Scientist: The nanobody covers a patch of helix, strand and loop on DNA polymerase III subunit chi from Ponticaulis, where aromatic side chains lie among charged ones.

The target sequence is: MACEWWFYHLQQPPLAAALAPLFEKCLERGWRVLVVSDNSAELASIDADLWKWRDDSFLPHGRDGELAERQPILLSSELANPNKSRVLVLLNGKTTETSDLPFERVMVVFEDQDQAARATARQQYSQAKKNEQSVRYFQQSSGSGWTEMKS

The starting nanobody is: QVQLVETGGGLVQAGGSLRLSCVASGGSFSIFQSGWFRQAPGKERDFVAGIKWDGSRSYYQDSVKGRFTISRDNAKNTVYLQMNSLKPEDTAVYYCKAAVTYVGNPSRYPNVWGRGTLVTVSS

Co-folded model of the target and the binder:
């Protein structure tokens, strides 16, 4: 079965504030998460923020080179799936060639102010629709809230 | 069920040092990630420092960086917080927290809190 493609359009920073609730839901289901970006500063920022996300939430995570296979949430510059995640998160313009992925869900995350990331996400959305894959689109409403947009 | 017990709190003069210990016990478990939080009177609980299971990575709140050191002894299931150059604003109840994995449910990472230990820094 093809995986689900969910698109998350962020309106305001920080990226980690929007993502952390999504990660909590994944971990509650017993699903590990692979987060991929070509931007090392972005990964470092998310890493720092996940240590202190909320006083009632302590999200276990790691980076490349930190026993990657053991991380419940792996922040990576590589698309390899060493932690056997069921959820792939593609940050701001990251893409994948994904006809037979081992993921239950691919989450394409892009920030409104990043024009190139938006253009890339639009192309991925169109491709997933053409491939008749399950596609959902969410726009950040306020704080960490999301509104599903129908098209 | 895993329990976390903090020790090492007390009264200390400004500029002094304390070492907190957090011992984890109970059942069959692994600690994946642990850390320290603190709650000053009338304030919300605030992150202080965190450390990975294997000690490969630690992270500090800016206000304590350079003064506090988090470490762990895996053989003893213990996490430490060495607090140097203490200031009156460090006065708080310090709580240990861990994300753990139980043998019977390795895909879950429940959080466990300790009961806290009081640190008072007098001027």
């Amino acid at each position: 079965m093809a995986c689900e493609w969910w698109f998350y359009h962020l309106q305001q920073p920080p990226l980690a504030a929007a993502l952390a609730p999504l990660f909590e839901k994944c971990l509650e289901r017993g699903w590990r998460v692979l987060v991929v970006s070509d931007n090392s500063a972005e990964l470092a920022s998310i890493d720092a923020d996940l240590w202190k996300w909320r006083d009632d939430s302590f999200l276990p995570h790691g980076r490349d080179g930190e026993l990657a296979e053991r991380q419940p949430i792996l922040l990576s510059s590589e698309l390899a799936n060493p932690n056997k995640s069921r959820v792939l998160v593609l940050l701001n313009g990251k893409t994948t060639e994904t006809s037979d992925l081992p993921f239950e869900r691919v989450m394409v995350v892009f920030e409104d102010q990043d024009q190139a990331a938006r253009a890339t996400a639009r192309q991925q959305y169109s491709q997933a629709k053409k491939n008749e894959q399950s596609v959902r689109y969410f726009q950040q409403s306020s704080g960490s809230g999301w509104t599903e947009m129908k098209s | 069920q895993v329990q976390l017990v903090e020790t090492g709190g007390g009264l200390v003069q400004a500029g002094g040092s304390l070492r907190l210990s957090c011992v984890a016990s109970g059942g069959s478990f692994s600690i994946f990630q642990s850390g320290w939080f603190r709650q000053a009177p009338g304030k919300e609980r605030d992150f202080v420092a965190g450390i990975k299971w294997d000690g490969s990575r630690s992270y500090y709140q800016d206000s304590v960086k350079g003064r506090f050191t988090i470490s762990r002894d895996n053989a003893k299931n213990t996490v430490y917080l060495q607090m140097n150059s203490l200031k009156p604003e460090d006065t708080a109840v310090y709580y240990c927290k861990a994300a753990v994995t139980y043998v019977g449910n390795p895909s879950r990472y429940p959080n466990v809190w300790g009961r806290g230990t009081l640190v008072t820094v007098s001027s």

Colleague: Numbering is sequential along each chain, with no antibody scheme. All structures and binding changes here are computed predictions, unconfirmed by measurement. Each trial mutates the parent sequence, the best nanobody so far, and is compared with it.

Scientist: What about tyrosine 59 to arginine with alanine 98 to arginine? Tyr59, in CDR2, rests on target Ala48 and Trp51, while Ala98, in CDR3, grazes target Phe58.

Colleague: The pair is predicted to be damaging. No reliable binding pose emerges, perhaps because arginine replaces an aromatic ring poorly here.

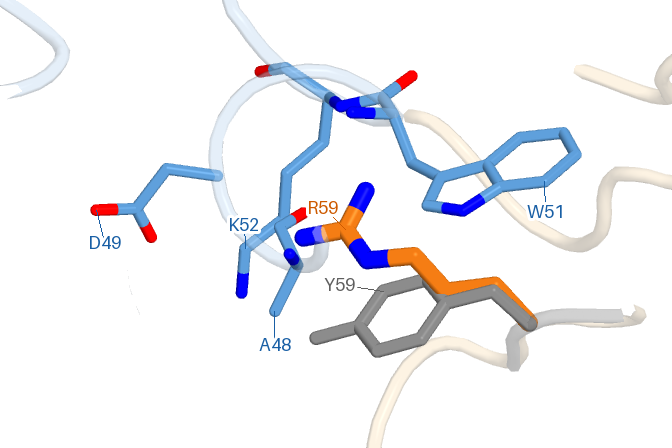
Tyrosine 59 to arginine, overlaid on the parent pose near target Ala48, Trp51 and Lys52, with old side chains gray, new ones orange and target residues blue. Each close-up shows one of several predicted models, with close polar atoms joined by dashes; only those that persist from model to model count as bonds in the text.

Scientist: And glycine 50 to aspartate with arginine 57 to lysine, both in CDR2? Gly50 brushes target Trp51. Arg57 forms salt bridges with target Asp47 and Glu66, near the like-charged Arg63.

Colleague: The calculation strongly disfavors them, and the pose is uncertain. Aspartate may crowd the tryptophan, or lysine may bridge the acids less well.

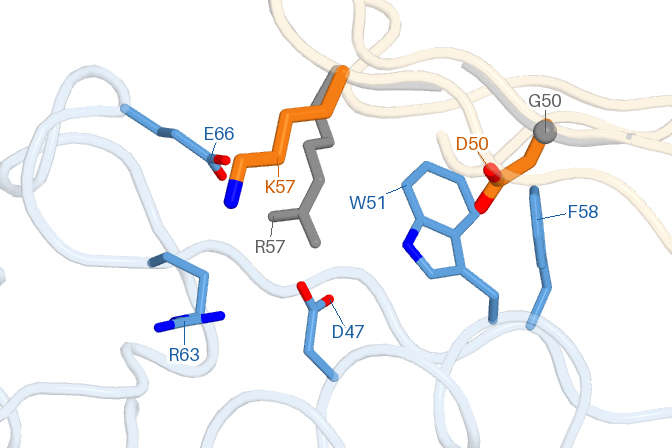
Glycine 50 to aspartate and arginine 57 to lysine, overlaid on the parent pose near target Asp47, Trp51 and Glu66.

Scientist: What of phenylalanine 32 to glycine with glycine 50 to leucine? Phe32, in CDR1, lies against target Pro60, Arg70, Gln71 and Pro72.

Colleague: That is expected to reduce affinity sharply, with no dependable pose. Removing the ring and adding bulk beside target Trp51 could each be responsible.

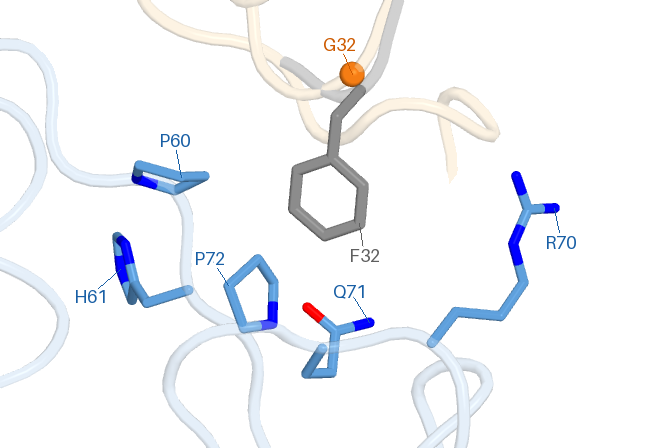
Phenylalanine 32 to glycine, overlaid on the parent pose near target Pro60, Gln71 and Pro72.

Scientist: Suppose we take glycine 50 to arginine and alanine 99 to aspartate, where CDR3's Ala99 sits on target Pro60?

Colleague: They are predicted to be very damaging, and the nanobody cannot be placed with confidence. Both put charge against nonpolar surface, which is probably costly.

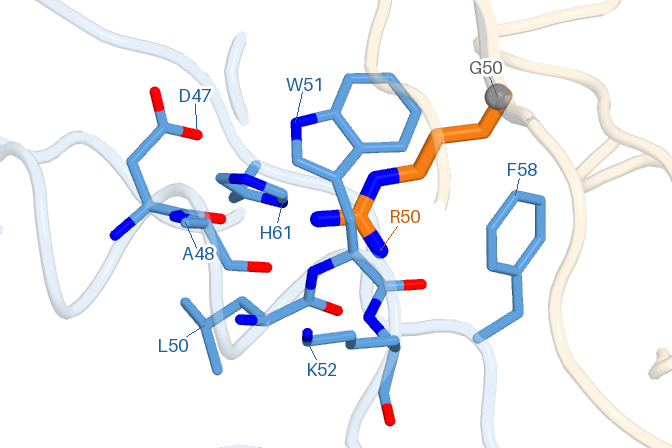
Glycine 50 to arginine, overlaid on the parent pose near target Trp51 and Phe58.

Scientist: How about tyrosine 59 to arginine with serine 107 to asparagine? Ser107, in CDR3, skims target Leu27 and Gly30.

Colleague: This is disfavored by the calculation, again without a trustworthy pose. The recurrence casts suspicion on losing the tyrosine ring beside target Trp51.

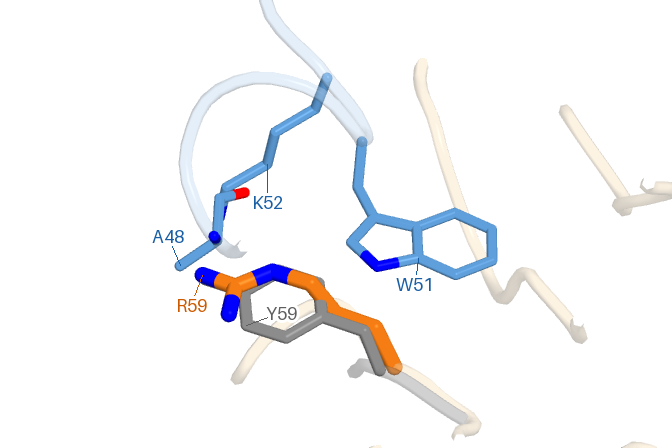
Tyrosine 59 to arginine near target Ala48, Trp51 and Lys52.

Scientist: In CDR1, what about glutamine 33 to methionine with serine 34 to alanine? Gln33 contacts target Trp51 and Phe58 and hydrogen-bonds to the backbone of Leu59 and His61. Ser34 grazes the same aromatics.

Colleague: These are expected to enhance affinity, and both enter the parent sequence. Met33 gives up the hydrogen bonds but nestles against target Trp51, Phe58, Leu59 and Pro60, while Ala34 just brushes Phe58. A flexible nonpolar chain plausibly suits this hydrophobic patch, though the mutations share the credit.

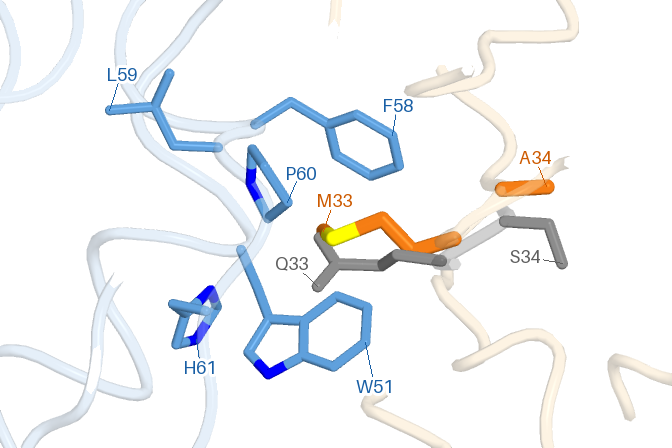
Glutamine 33 to methionine and serine 34 to alanine near target Trp51, Phe58, Leu59 and Pro60.

Scientist: And lysine 52 to methionine with arginine 108 to glutamate? The nanobody's Lys52, in CDR2, leans on target Trp51 and hydrogen-bonds to Gln71 and the His61 backbone. Arg108, in CDR3, touches target Glu28 and bonds to its backbone.

Colleague: The calculation disfavors this heavily. Met52 keeps only glancing contact, and Glu108 has no stable partner. Neither can donate the old hydrogen bonds, which likely matters.

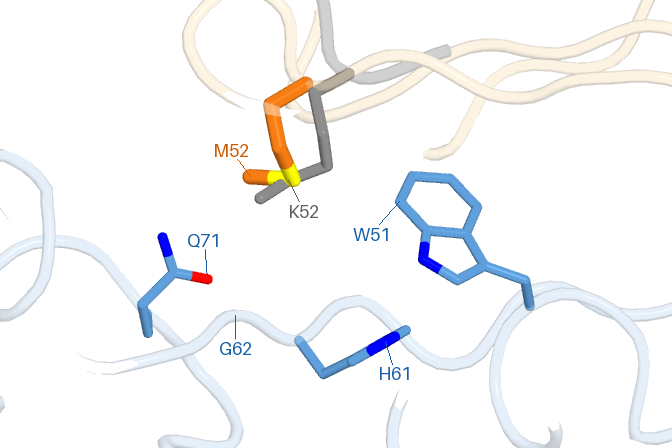
Lysine 52 to methionine near target Trp51, His61 and Gln71.

Scientist: What about serine 56 to asparagine with asparagine 105 to serine? Ser56, in CDR2, just reaches target Glu66, and Asn105, in CDR3, makes no lasting contact.

Colleague: The pair is predicted to be advantageous and is carried forward. Neither new residue holds the target, but the nanobody's Asp54 gains a salt bridge to target Arg70, and Arg57 shifts its packing from target Trp51 to Glu66. The benefit may come indirectly, through loop shape.

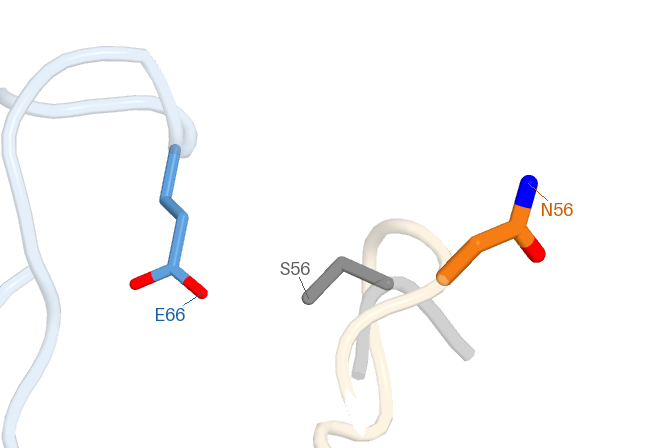
Serine 56 to asparagine near target Glu66.

Scientist: How does phenylalanine 32 to tyrosine fare with serine 107 to asparagine? Phe32 now covers target Pro60, Gln71 and Pro72, and Ser107 still skims Leu27 and Gly30.

Colleague: They are predicted to be tolerated, with little change, so the parent sequence stands. Tyr32 keeps the prolines and hydrogen-bonds to target Gln71 and the His61 backbone. Asn107 bonds to target Arg32 and the Gly30 backbone. However, the nanobody's Arg57 lets go of target Glu66, possibly cancelling those gains.

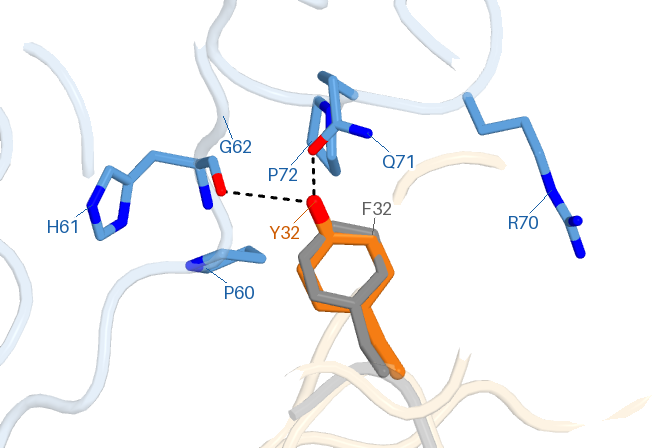
Phenylalanine 32 to tyrosine near target Pro60, His61, Gln71 and Pro72.

Scientist: And asparagine 56 to glycine with serine 58 to threonine? Neither CDR2 residue touches the target consistently.

Colleague: The calculation favors them, and both join the parent sequence. The new residues also stay off the target, so contacts don't explain it. Glycine might ease a turn.

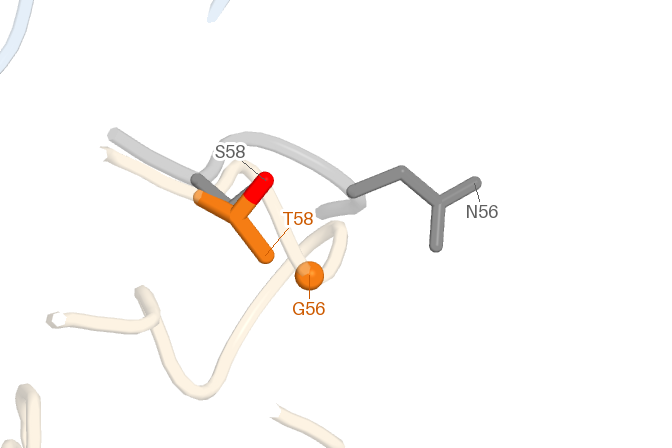
Asparagine 56 to glycine and serine 58 to threonine, with no target residue close enough to draw.

Scientist: What if phenylalanine 32 to tyrosine comes with aspartate 54 to asparagine? Asp54 is the CDR2 residue paired with target Arg70.

Colleague: That is expected to reduce affinity greatly. Tyr32 makes the same contacts as before, but Asn54 loses the salt bridge and rests on target Leu67. The nanobody's Lys52 also releases target Gln71, and framework Arg45 loses its salt bridge to target Asp55. Since tyrosine is tolerated in the earlier pairing, the missing charge is the likelier cause.

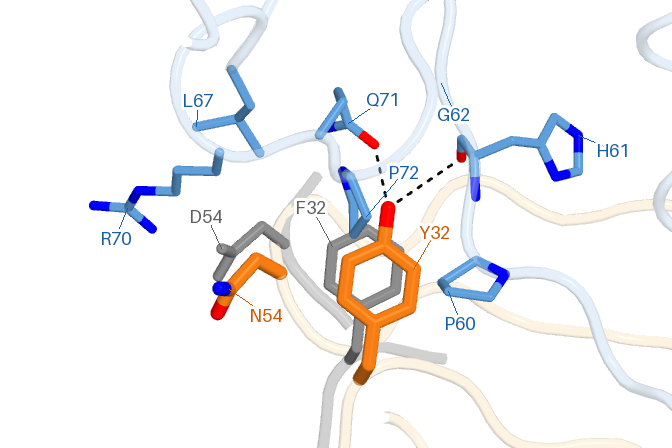
Phenylalanine 32 to tyrosine and aspartate 54 to asparagine near target Pro60, Leu67 and Arg70.

Scientist: What about lysine 52 to glutamine with threonine 101 to glutamate? In this parent, Lys52 also forms a salt bridge with target Glu66. Thr101, in CDR3, has no steady contact.

Colleague: The pair is predicted to be damaging. Gln52 preserves the packing and hydrogen bonds, and Glu101 finds no partner. Both position 52 and Arg57 lose their salt bridges to target Glu66, suggesting that positive charge matters here.

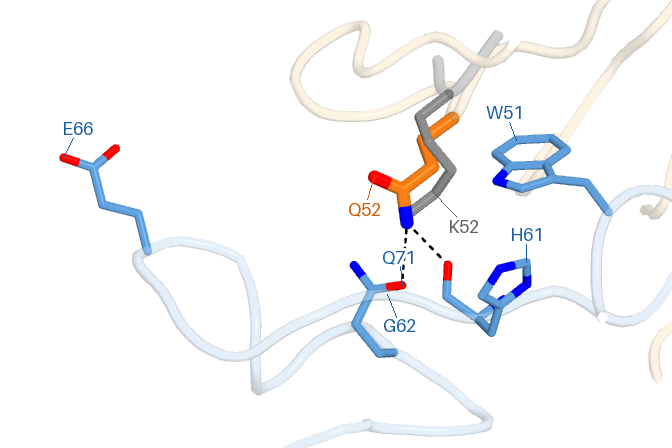
Lysine 52 to glutamine near target Trp51, His61, Glu66 and Gln71.

Scientist: And lysine 52 to glutamine with glycine 104 to alanine, another CDR3 position clear of the target?

Colleague: This too is disfavored by the calculation. Ala104 stays clear, Gln52 slips off target Trp51, and the same salt bridges vanish. That points further toward the missing lysine.

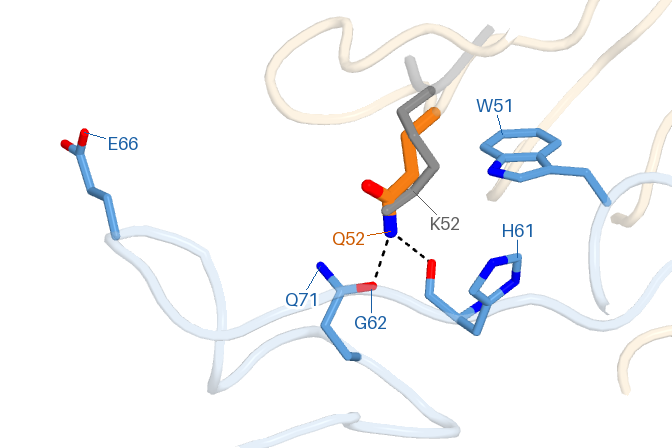
Lysine 52 to glutamine beside target Trp51, His61, Glu66 and Gln71.

Scientist: What of lysine 52 to glutamine with proline 110 to tryptophan? Pro110, in CDR3, has no regular target contact.

Colleague: They are expected to reduce affinity severely. Gln52 lacks both the bridge to target Glu66 and the bond to the His61 backbone, while Trp110 gains nothing. Replacing proline may also unsettle the loop.

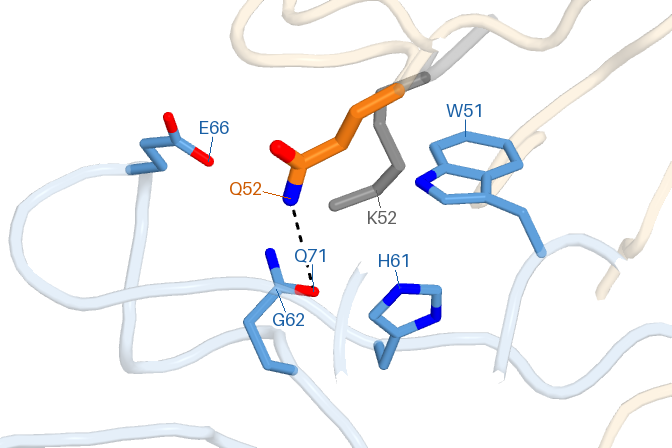
Lysine 52 to glutamine with target Trp51, His61, Glu66 and Gln71 drawn.

Scientist: How about phenylalanine 32 to serine with aspartate 54 to methionine, at the ring on the target prolines and the acid facing target Arg70?

Colleague: The calculation strongly disfavors them. Ser32 reaches only target Pro60, and Met54 settles on Leu67, as asparagine does. Lost ring packing and the lost salt bridge probably both contribute.

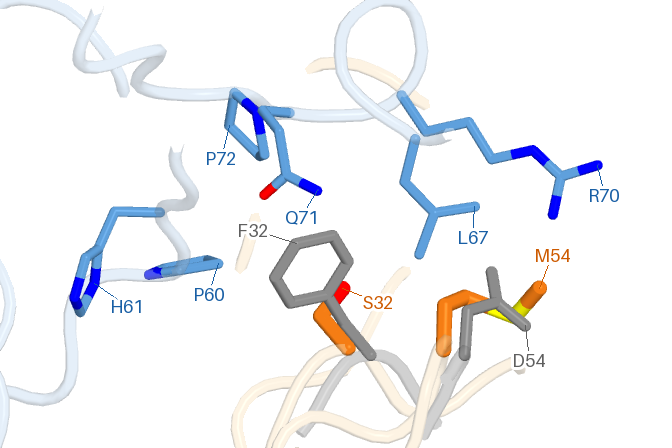
Phenylalanine 32 to serine and aspartate 54 to methionine near target Pro60, Leu67, Arg70 and Pro72.

Scientist: And phenylalanine 32 to arginine with glycine 50 to phenylalanine, moving from the target prolines to the spot beside target Trp51?

Colleague: They are predicted to be highly damaging, leaving no credible pose. Every replacement of Gly50 shares that fate, which suggests there is little room, although each comes with another mutation.

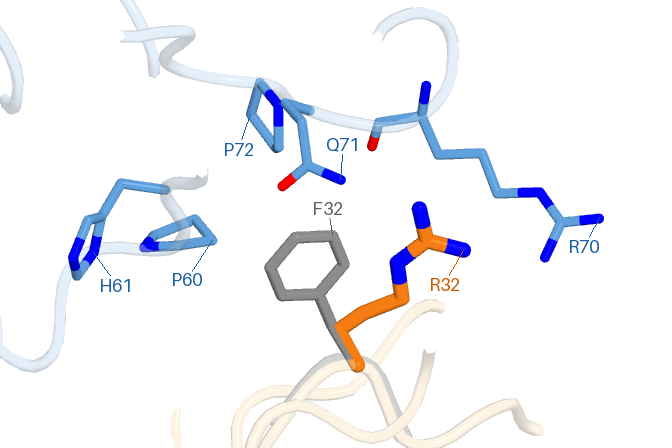
Phenylalanine 32 to arginine, overlaid on the parent pose near target Pro60, Arg70 and Pro72.

Scientist: What about isoleucine 51 to tryptophan with tyrosine 59 to methionine? Ile51, in CDR2, grazes target Trp51. Tyr59 lies on target Ala48 and Trp51 and now hydrogen-bonds to the target's Lys52.

Colleague: That is expected to reduce affinity substantially. Met59 retains the packing without the hydrogen bond, the new tryptophan adds no real contact, and the nanobody's Lys52 releases target Gln71. The lost tyrosine or a distorted CDR2 could be responsible.

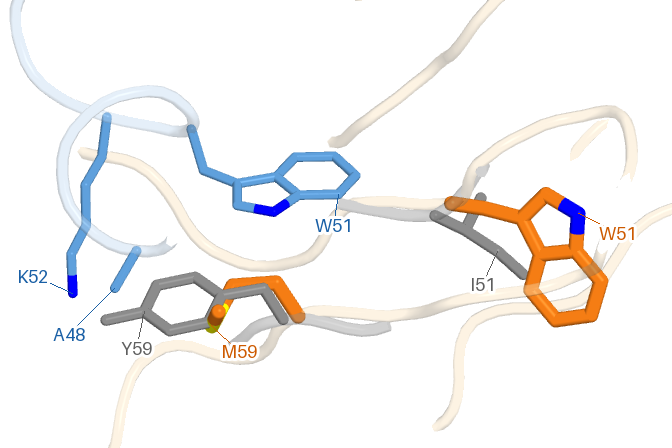
Isoleucine 51 to tryptophan and tyrosine 59 to methionine near target Ala48, Trp51 and Lys52.

Scientist: And methionine 33 to alanine with serine 107 to alanine? Met33 fills the patch around target Trp51 and Phe58, while Ser107 brushes target Gly30.

Colleague: The pair is heavily disfavored by the calculation, with no convincing pose. Alanine at 33 is probably too short to fill that space.

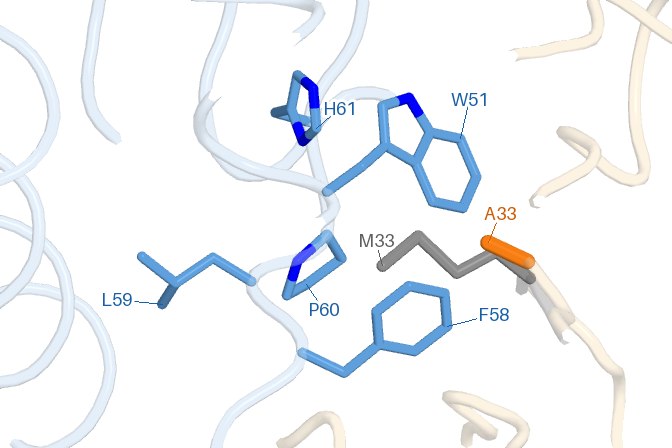
Methionine 33 to alanine, near target Trp51, Phe58, Leu59 and Pro60.

Scientist: Which design comes out best overall?

Colleague: The parent sequence carrying Met33, Ala34, Gly56, Thr58 and Ser105. The calculation favors it greatly over the start and models its interface confidently.

Its sequence is: QVQLVETGGGLVQAGGSLRLSCVASGGSFSIFMAGWFRQAPGKERDFVAGIKWDGGRTYYQDSVKGRFTISRDNAKNTVYLQMNSLKPEDTAVYYCKAAVTYVGSPSRYPNVWGRGTLVTVSS

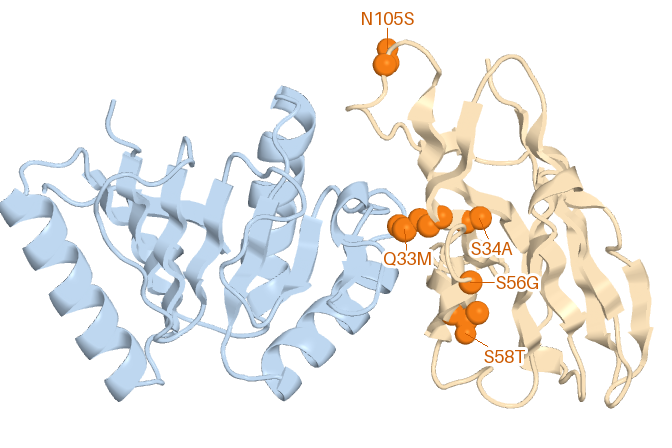
The final complex, with the target pale blue, the nanobody pale orange and side chains that differ from the start as orange spheres.

Scientist: So what does this target want from a binder?

Colleague: The predictions favor a nonpolar center with complementary charges around it. That means a long hydrophobic side chain at 33 against target Trp51 and Phe58, an aromatic ring at 32 over target Pro60 and Pro72, and tyrosine at 59 on target Ala48 and Trp51. Around these, they favor lysine at 52 for target His61, Glu66 and Gln71, aspartate at 54 for Arg70, and arginine at 57 for Asp47 and Glu66.

Untested positions also carry the modelled interface. The nanobody's Phe37, Arg45, Lys97, Asn111 and Trp113 gather around target Asp55 and Phe58, Phe47 meets target Trp51, and Tyr109 covers the prolines.

With the caution that all mutations come in pairs, the predictions argue against adding a side chain at 50, shrinking 32 or 33, replacing the tyrosine at 59, and neutralizing 52 or 54.